# Substitutions in a minibinder against Nocardia ferritin

The target is ferritin from Nocardia.

Target sequence: MTDSTLAEVFPVALRDQIRRGFTIAQQYLACAVYFDARRLPHLAAQCYRRHDRHRDNALRGVRHLLDRAIEVRIGGVDEPRSDLRSPRAAVEILLAAEQVFTGTAIALVDTARSQGDHLGEQFASWFLEEQQENVAALTTLLAVFDREEGTLFDIEEFVGRDMPGPGKSGPSGPEIAGAGKGI

Starting minibinder: MEPSLREVFRELQRELQRDLNEILDRYPGSGGSSDGPDWDELFREIDELQEEFTRRFREFFRRRRERRRR

Predicted structure:
């Protein structure tokens, strides 16, 4: 009906996205531990790395709000799925989580744009760029699982050769909360 | 008319899946042979594919930003 509620929607949406970021990081940690326990070290390392990446990216969202003097409330984290039935099922859960996270990142960009929030749009667009790589990486890994007639060793070899990651070096990402400054 | 971000991302995902399957169909797994797939060539093709989709996505954002200037 009116546009007056849109001024409050972007900060609320970003706080929700930060919470979702910590949640997906926990899902990666659960999967990393699963792979570690099954002696799949390259898959485990990839998941630990992506856990750290999602946690750091959530902290960049925290920094964005702090820099704008917007209240930051750290919400709860959803319990990750830890009853994983197979390595493929773990990757499938991660891909589904990344797809949901992408959908909310898209909504975040659209919210910032509709409000004329140029700083918010720039920040949220960076989130979505990260999501394109995250989804592409897991889509590739799942496709390798589905097309491999070989062993888990073959999949570990694929992942161990530095699975295609983010594209080329781009501009530095947004600042992370807590880096170099107290508060 | 510019497509929505949701439409762009969905189409990119669909195209990526299709192109990945085509690449992987040319590189079967160990398949009972002592010669595994050519990992260097497989990685090169996948890397090129991912770079193309990343570039297309970044270009879409660049065009959206430039539209605001006018």
């Amino acid at each position: 009906m009116t546009d007056s509620t849109l001024a409050e929607v972007f900060p609320v949406a970003l706080r929700d996205q930060i919470r979702r970021g910590f949640t997906i990081a926990q899902q990666y940690l659960a999967c990393a531990v699963y792979f570690d326990a099954r002696r799949l070290p390259h898959l485990a390392a990839q998941c630990y790395r992506r856990h750290d990446r999602h946690r750091d990216n959530a902290l960049r969202g925290v920094r964005h709000l702090l820099d704008r003097a917007i209240e930051v409330r750290i919400g709860g984290v959803d319990e990750p799925r830890s009853d994983l039935r197979s390595p493929r099922a773990a990757v499938e859960i991660l891909l589904a989580a990344e797809q949901v996270f992408t959908g909310t990142a898209i909504a975040l960009v659209d919210t910032a744009r509709s409000q004329g929030d140029h700083l918010g749009e720039q920040f949220a667009s960076w989130f979505l760029e990260e999501q394109q790589e995250n989804v592409a990486a897991l889509t590739t890994l799942l496709a390798v699982f589905d097309r491999e007639e070989g062993t888990l060793f073959d999949i570990e070899e694929f992942v161990g050769r530095d699975m295609p990651g983010p594209g080329k070096s781009g501009p530095s990402g947004p600042e992370i909360a807590g880096a170099g400054k107290g508060i | 008319m510019e497509p929505s971000l949701r439409e762009v991302f969905r189409e990119l995902q669909r195209e990526l899946q299709r192109d990945l399957n085509e690449i992987l169909d040319r590189y079967p797994g160990s398949g009972g042979s002592s010669d595994g797939p050519d990992w260097d060539e497989l990685f090169r093709e996948i890397d090129e594919l991912q770079e193309e989709f990343t570039r297309r996505f970044r270009e879409f954002f660049r065009r959206r930003r430039e539209r605001r200037r006018r």

Every structure and binding outcome here comes from computation, and none has been measured.

Trial 1. Q: Does the L20F variant retain, exceed, or fall short of the predicted binding of the starting design? A: It falls far short. Leu20, in the binder's first helix, rests against the target's Thr139 and Thr140, and with phenylalanine there the complex cannot be modelled reliably. The rigid, bulkier ring probably does not fit this spot. The starting design remains the current lead.

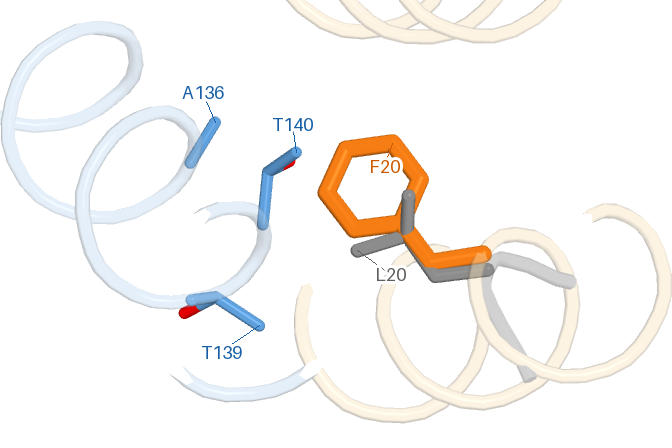
L20F laid onto the starting design's pose near target Ala136, Thr139 and Thr140, with the old side chain gray, the new one orange and target residues blue. Throughout, dashed lines are the polar contacts of just the one model drawn; the discussion ignores those that don't recur across predictions.

Trial 2. Q: Estimate whether Q17N improves, impairs, or maintains binding relative to the current lead. A: It likely impairs it. Gln17, in the first helix, only grazes the target's Thr139 and Ala143, yet the shorter asparagine leaves the binder's placement uncertain. Such light contacts do not explain the loss, though asparagine's poorer helix-forming tendency may contribute. Gln17 stays.

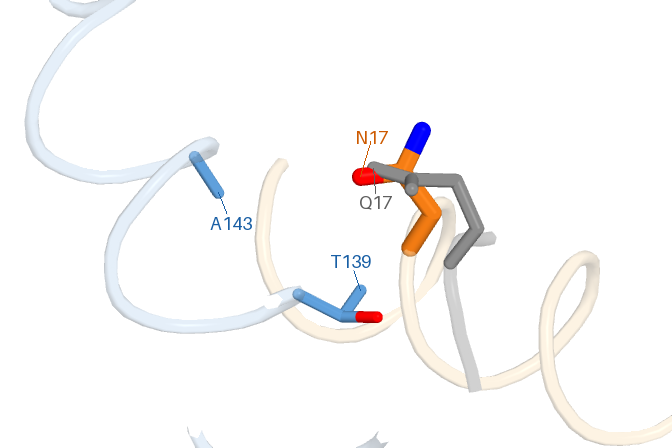
Q17N beside target Thr139 and Ala143.

Trial 3. Q: Would the L42I variant be a stronger or a weaker candidate than the current lead? A: Neither; its predicted binding is about equivalent. At this second-helix position, neither isomer holds a steady contact with the target. Elsewhere, binder Gln17 settles against target Thr139 and binder Arg58 forms a salt bridge with target Glu129, to no clear benefit. Leu42 stays.

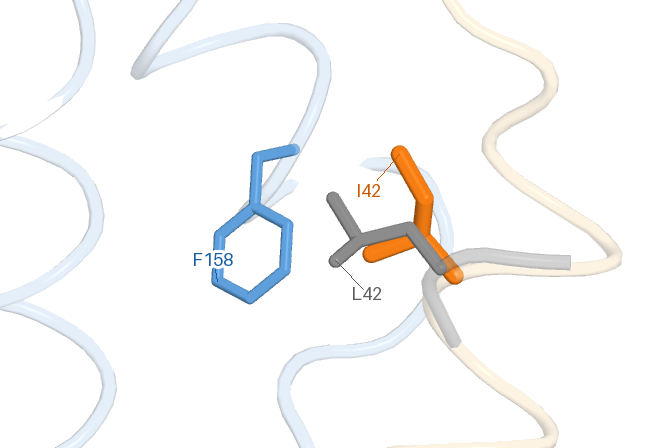
L42I near target Phe158.

Trial 4. Q: Does R67I retain, exceed, or fall short of the current lead's predicted binding? A: It roughly retains it. Position 67 lies in the binder's tail, where neither arginine nor isoleucine engages the target consistently. That is probably why trading a charge for a hydrophobic group matters so little. Arg67 stays.

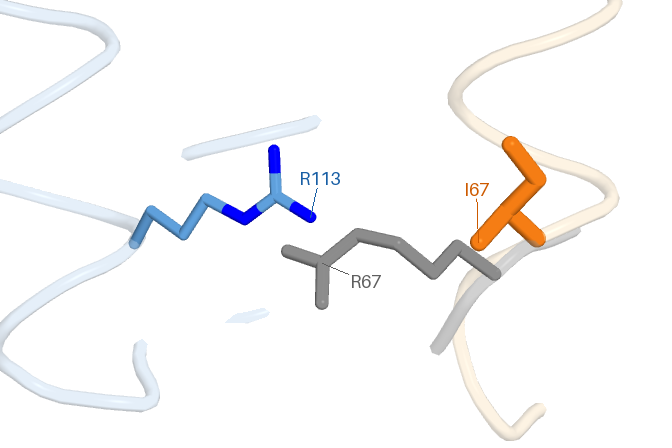
R67I near target Arg113.

Trial 5. Q: Estimate whether R6W improves, impairs, or maintains binding. A: It likely impairs it severely. Arg6, early in the first helix, hydrogen-bonds to the backbone of target Gly103, while the tryptophan variant finds no dependable binding position. Glycine leaves the backbone accessible, and a slim, flexible arginine can presumably reach it where a broad ring cannot. Arg6 stays.

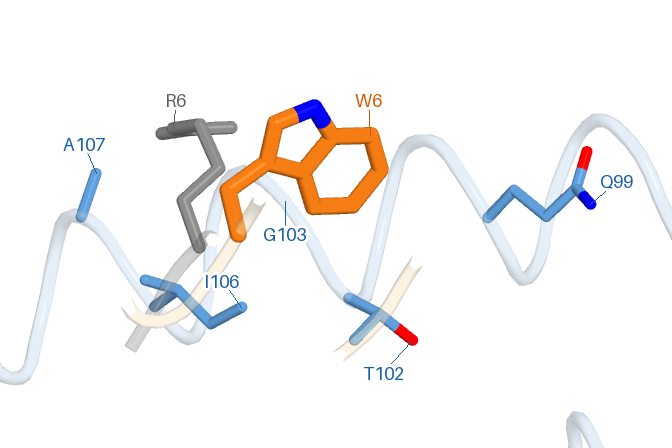
R6W near target Thr102, Gly103 and Ile106.

Trial 6. Q: Would Q50K make a stronger or a weaker candidate? A: Stronger, the prediction suggests. Gln50, in the second helix, lies against the target's Pro164, whereas lysine brushes Ala136, Thr140 and Asp162. Its long hydrocarbon stem may suit the alanine and threonine, but these faint contacts do not fully explain the gain. The Q50K variant becomes the current lead.

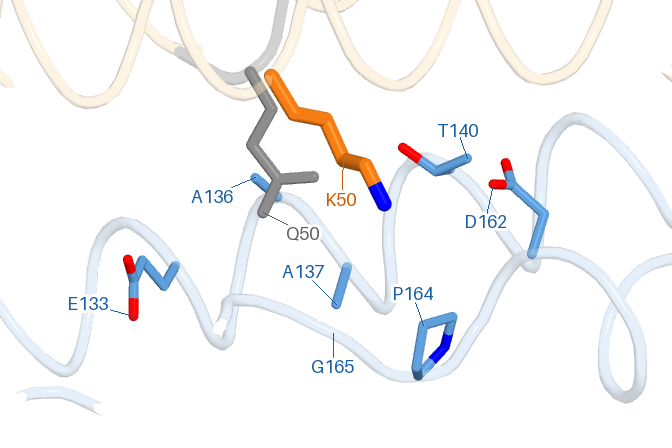
Q50K near target Ala136, Thr140, Asp162 and Pro164.

Trial 7. Q: Does F9L retain, exceed, or fall short of the current lead's predicted binding? A: It falls short. Phe9, in the first helix, spans the target's Thr102, Gln132 and Val135. Leucine keeps Gln132 but trades the other two for Ile106 and Leu128. Binder Phe53 and Phe61 pick up contacts with target Gln132 and Val109, respectively, without making up the loss. The site seems to need the ring's breadth as well as its hydrophobicity, and Phe9 stays.

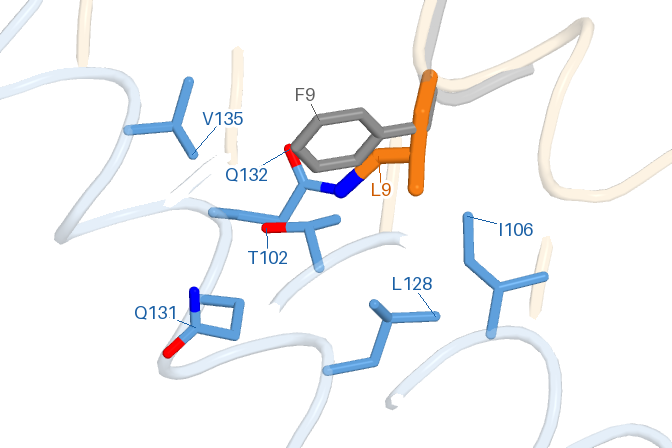
F9L among target Thr102, Ile106, Leu128, Gln132 and Val135.

Trial 8. Q: Estimate whether F43Y improves, impairs, or maintains binding. A: It likely maintains it. Either ring at this second-helix position sits against the target's Phe158, Arg161 and Asp162. The ring appears to do the work, with the added hydroxyl tolerated but making no new bond. Phe43 stays.

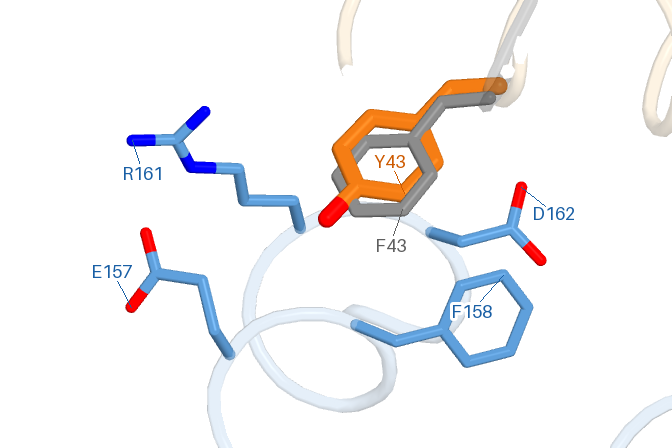
F43Y beside target Phe158, Arg161 and Asp162.

Trial 9. Q: Would Q13L make a stronger or a weaker candidate? A: Neither; the two look equivalent in the prediction. Gln13, in the first helix, touches the target's Val135, and leucine adds Thr139. Binder Phe53 also gains packing, but hydrogen bonds from binder Ser30 to target Asp154 and from binder Thr54 to target Gln132 disappear. The gains and losses may cancel. Gln13 stays.

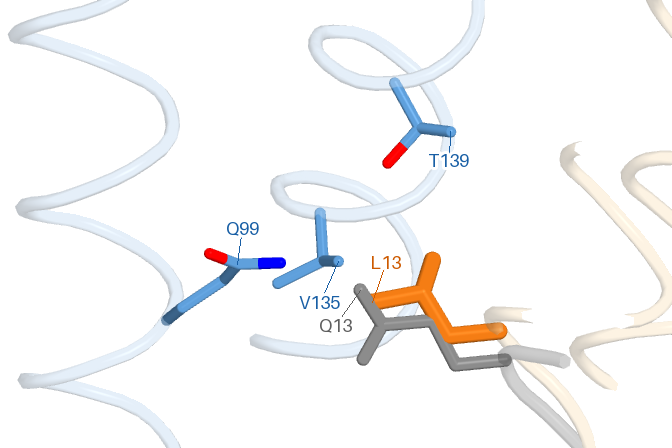
Q13L near target Gln99, Val135 and Thr139.

Trial 10. Q: Does R64Y retain, exceed, or fall short of the current lead's predicted binding? A: It far exceeds it. Arg64, late in the second helix, forms a salt bridge with the target's Asp110 but also presses against the like-charged Arg113. Tyrosine hydrogen-bonds to Asp110, still lies against Arg113 and gains a backbone hydrogen bond with it. A neutral, polar ring plausibly satisfies both neighbours without the repulsion. Binder Phe53 also gains packing on target Gln132 and Ala136, while binder Leu5 and Thr54 each give up a contact. R64Y joins Q50K in the current lead.

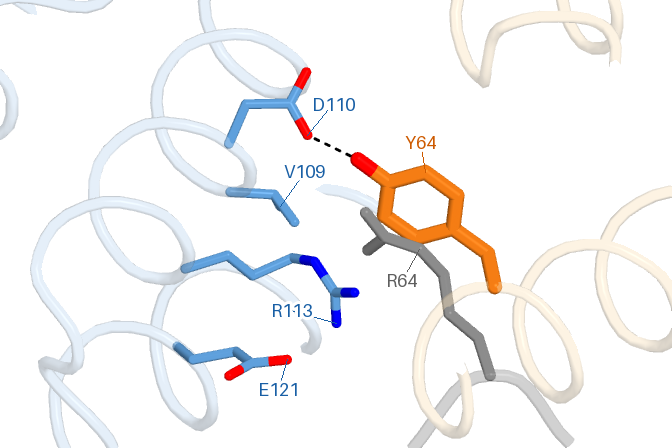
R64Y beside target Asp110 and Arg113.

Trial 11. Q: Estimate whether G29L improves, impairs, or maintains binding. A: It likely improves it. Gly29, in the loop between the binder's helices, skims the target's Arg147 and Asp154, and leucine extends this light touch to Val144 and Phe158. Target Arg147 loses a backbone hydrogen bond with binder Tyr27, but gains a hydrogen bond with binder Asn21 and a salt bridge with binder Asp25. Binder Lys50 also settles onto target Thr140. The benefit may therefore be partly indirect, through a less flexible loop. G29L is carried into the current lead.

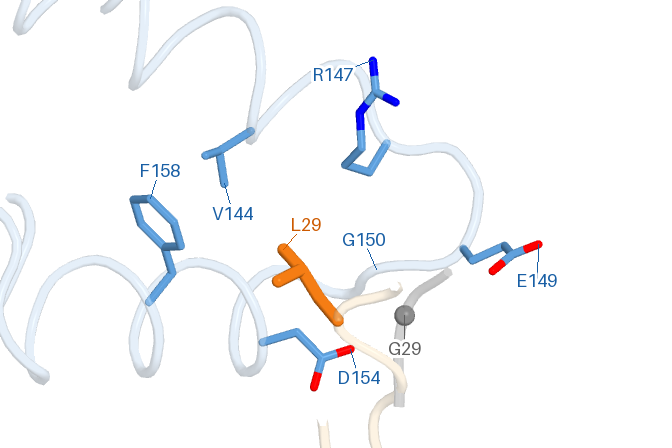
G29L near target Val144, Arg147, Asp154 and Phe158.

Trial 12. Q: Would R68G make a stronger or a weaker candidate? A: Neither; predicted binding is about level. Arg68, in the binder's tail, sits near the like charge of target Arg113, which glycine only grazes. Binder Arg58 also loses its packing on target Glu129. Removing a like charge brings no clear gain here, perhaps because a mobile tail can already ease the repulsion. Arg68 stays.

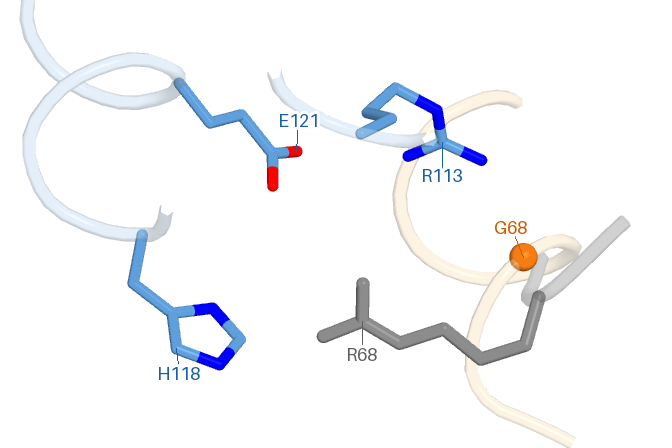
R68G near target Arg113, His118 and Glu121.

Trial 13. Q: Does F61A retain, exceed, or fall short of the current lead's predicted binding? A: It falls short. Phe61, in the second helix, covers the target's Val109, Ser125, Leu128 and Glu129, and alanine holds none of them steadily. Binder Arg58 also loses its contacts with target Glu129 and Gln132, while binder Arg65 shifts its packing from target Ser125 to Arg113. A methyl group is probably too small to cover this patch. Phe61 stays.

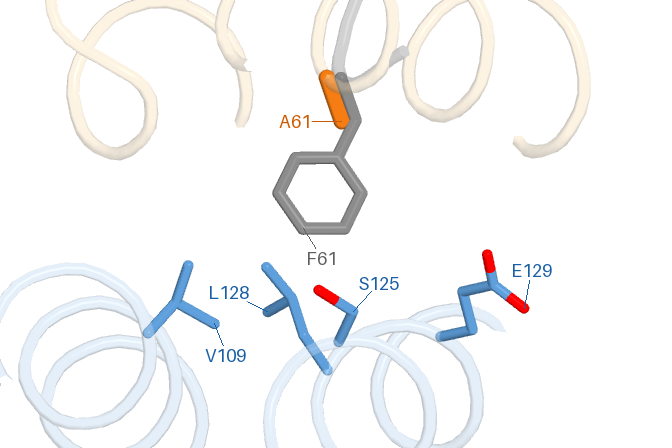
F61A among target Val109, Ser125, Leu128 and Glu129.

Trial 14. Q: Estimate whether T54N improves, impairs, or maintains binding. A: It likely maintains it. Thr54, in the second helix, makes a backbone hydrogen bond with the target's Gln132. Asparagine keeps that bond and adds side-chain hydrogen bonding and packing with the same residue. The extra polar contact may merely replace one with water. Thr54 stays.

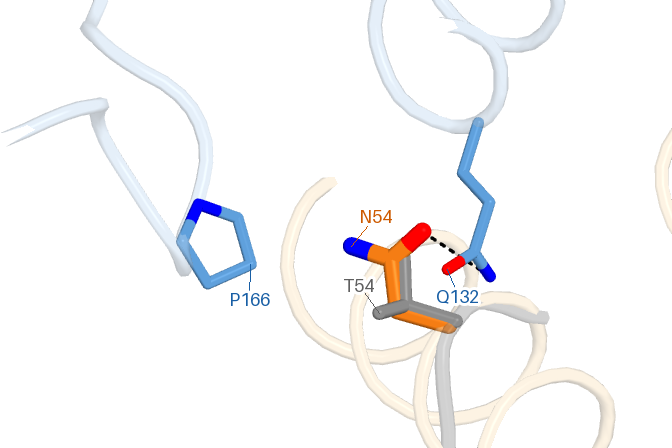
T54N near target Gln132 and Pro166.

Trial 15. Q: Would K50I make a stronger or a weaker candidate? A: Neither; it is predicted to bind about as well. Lys50 now rests on the target's Ala136 and Thr140. Isoleucine keeps only Ala136, and binder Thr54 loses its backbone bond with target Gln132. Since an uncharged residue serves equally, lysine's earlier advantage over glutamine may owe more to hydrocarbon contact near Ala136 than to charge. Lys50 stays.

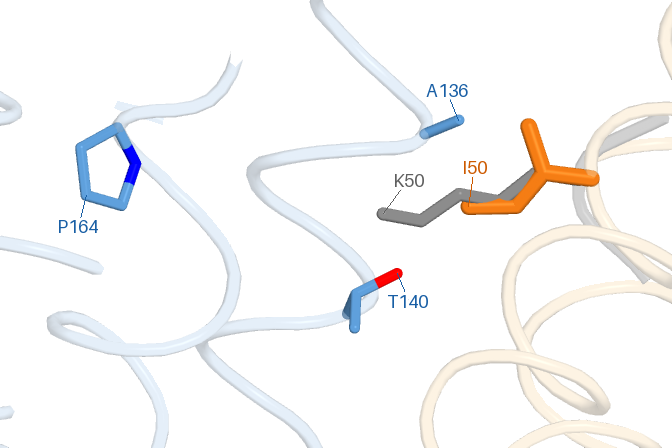
K50I near target Ala136, Thr140 and Pro164.

Trial 16. Q: Does F57E retain, exceed, or fall short of the current lead's predicted binding? A: It falls far short. Phe57, in the second helix, lies on the target's Leu128 and Gln132, and glutamate reaches only Gln132. Binder Phe9 shifts onto target Leu128, abandoning Thr102, Gln132 and Val135. A charge probably suits this hydrophobic spot poorly, and the lost ring seems to have helped position Phe9. Phe57 stays.

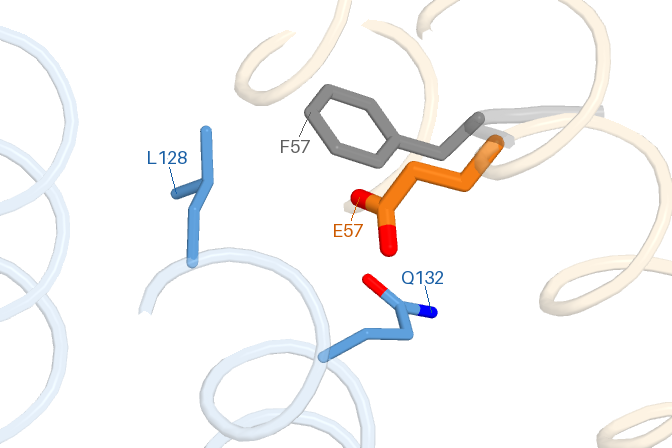
F57E beside target Leu128 and Gln132.

Trial 17. Q: Estimate whether L24S improves, impairs, or maintains binding. A: It likely impairs it greatly. Leu24, late in the first helix, nestles against the target's Ala143, Val144 and Arg147. Serine contacts only Arg147, adding a backbone hydrogen bond there. Binder Asn21 loses its bond to that arginine, and binder Lys50 leaves target Thr140. A new salt bridge from binder Arg65 to target Glu129 does not compensate, which suggests that hydrophobic packing anchors this end. Leu24 stays.

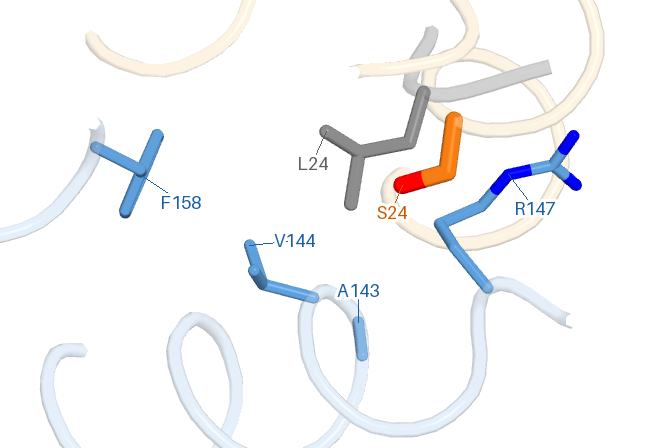
L24S beside target Ala143, Val144 and Arg147.

Trial 18. Q: Would N21G make a stronger or a weaker candidate? A: Neither; it seems equivalent in the model. Asn21, in the first helix, hydrogen-bonds to the target's Arg147, while glycine makes no lasting contact. Binder Arg58 also slips off target Glu129. The hydrogen bond appears dispensable, so its loss is unlikely to be what hurt L24S. Asn21 stays.

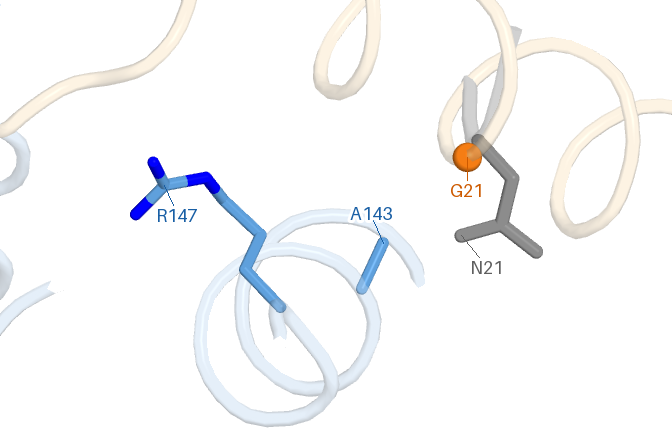
N21G near target Ala143 and Arg147.

The best design overall carries Q50K, R64Y and G29L. It is predicted to bind far better than the starting design, and its interface is modelled with confidence.

Final sequence: MEPSLREVFRELQRELQRDLNEILDRYPLSGGSSDGPDWDELFREIDELKEEFTRRFREFFRRYRERRRR

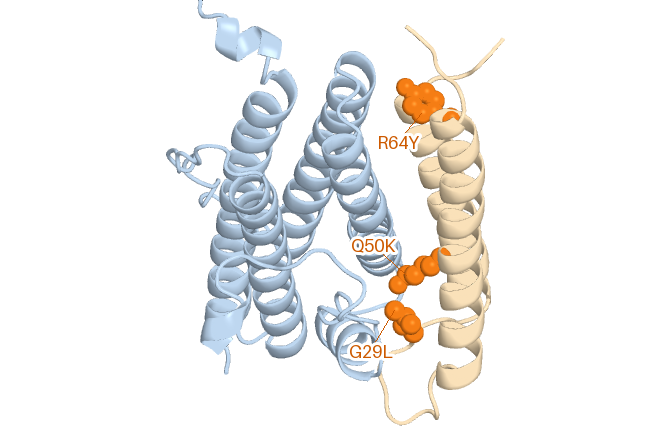
The final complex, with the target pale blue, the binder pale orange and the side chains that differ from the start as orange spheres.

For this target, the predictions favor two helices with well-fitted hydrophobic side chains. Phenylalanines at binder positions 9, 57 and 61 cover the target surface around Thr102, Val109, Leu128, Gln132 and Val135. Leucines at binder positions 20 and 24 fit the stretch from target Thr139 to Arg147, and either phenylalanine or tyrosine at binder position 43 suits target Phe158.

Around that core, the models prefer binder Arg6 reaching the backbone of target Gly103, and binder Tyr64 meeting target Asp110 and Arg113. They also favor lysine or isoleucine at binder position 50, near target Ala136, and leucine over glycine at loop position 29.

The predictions argue against bulky rings at binder positions 6 and 20, smaller side chains at 9, 17, 24 and 61, a negative charge at 57, and a return to arginine at 64. The substitutions tried at 13, 21, 42, 54, 67 and 68 change little, so an added contact or a lost hydrogen bond is not enough by itself to foretell a change in computed binding.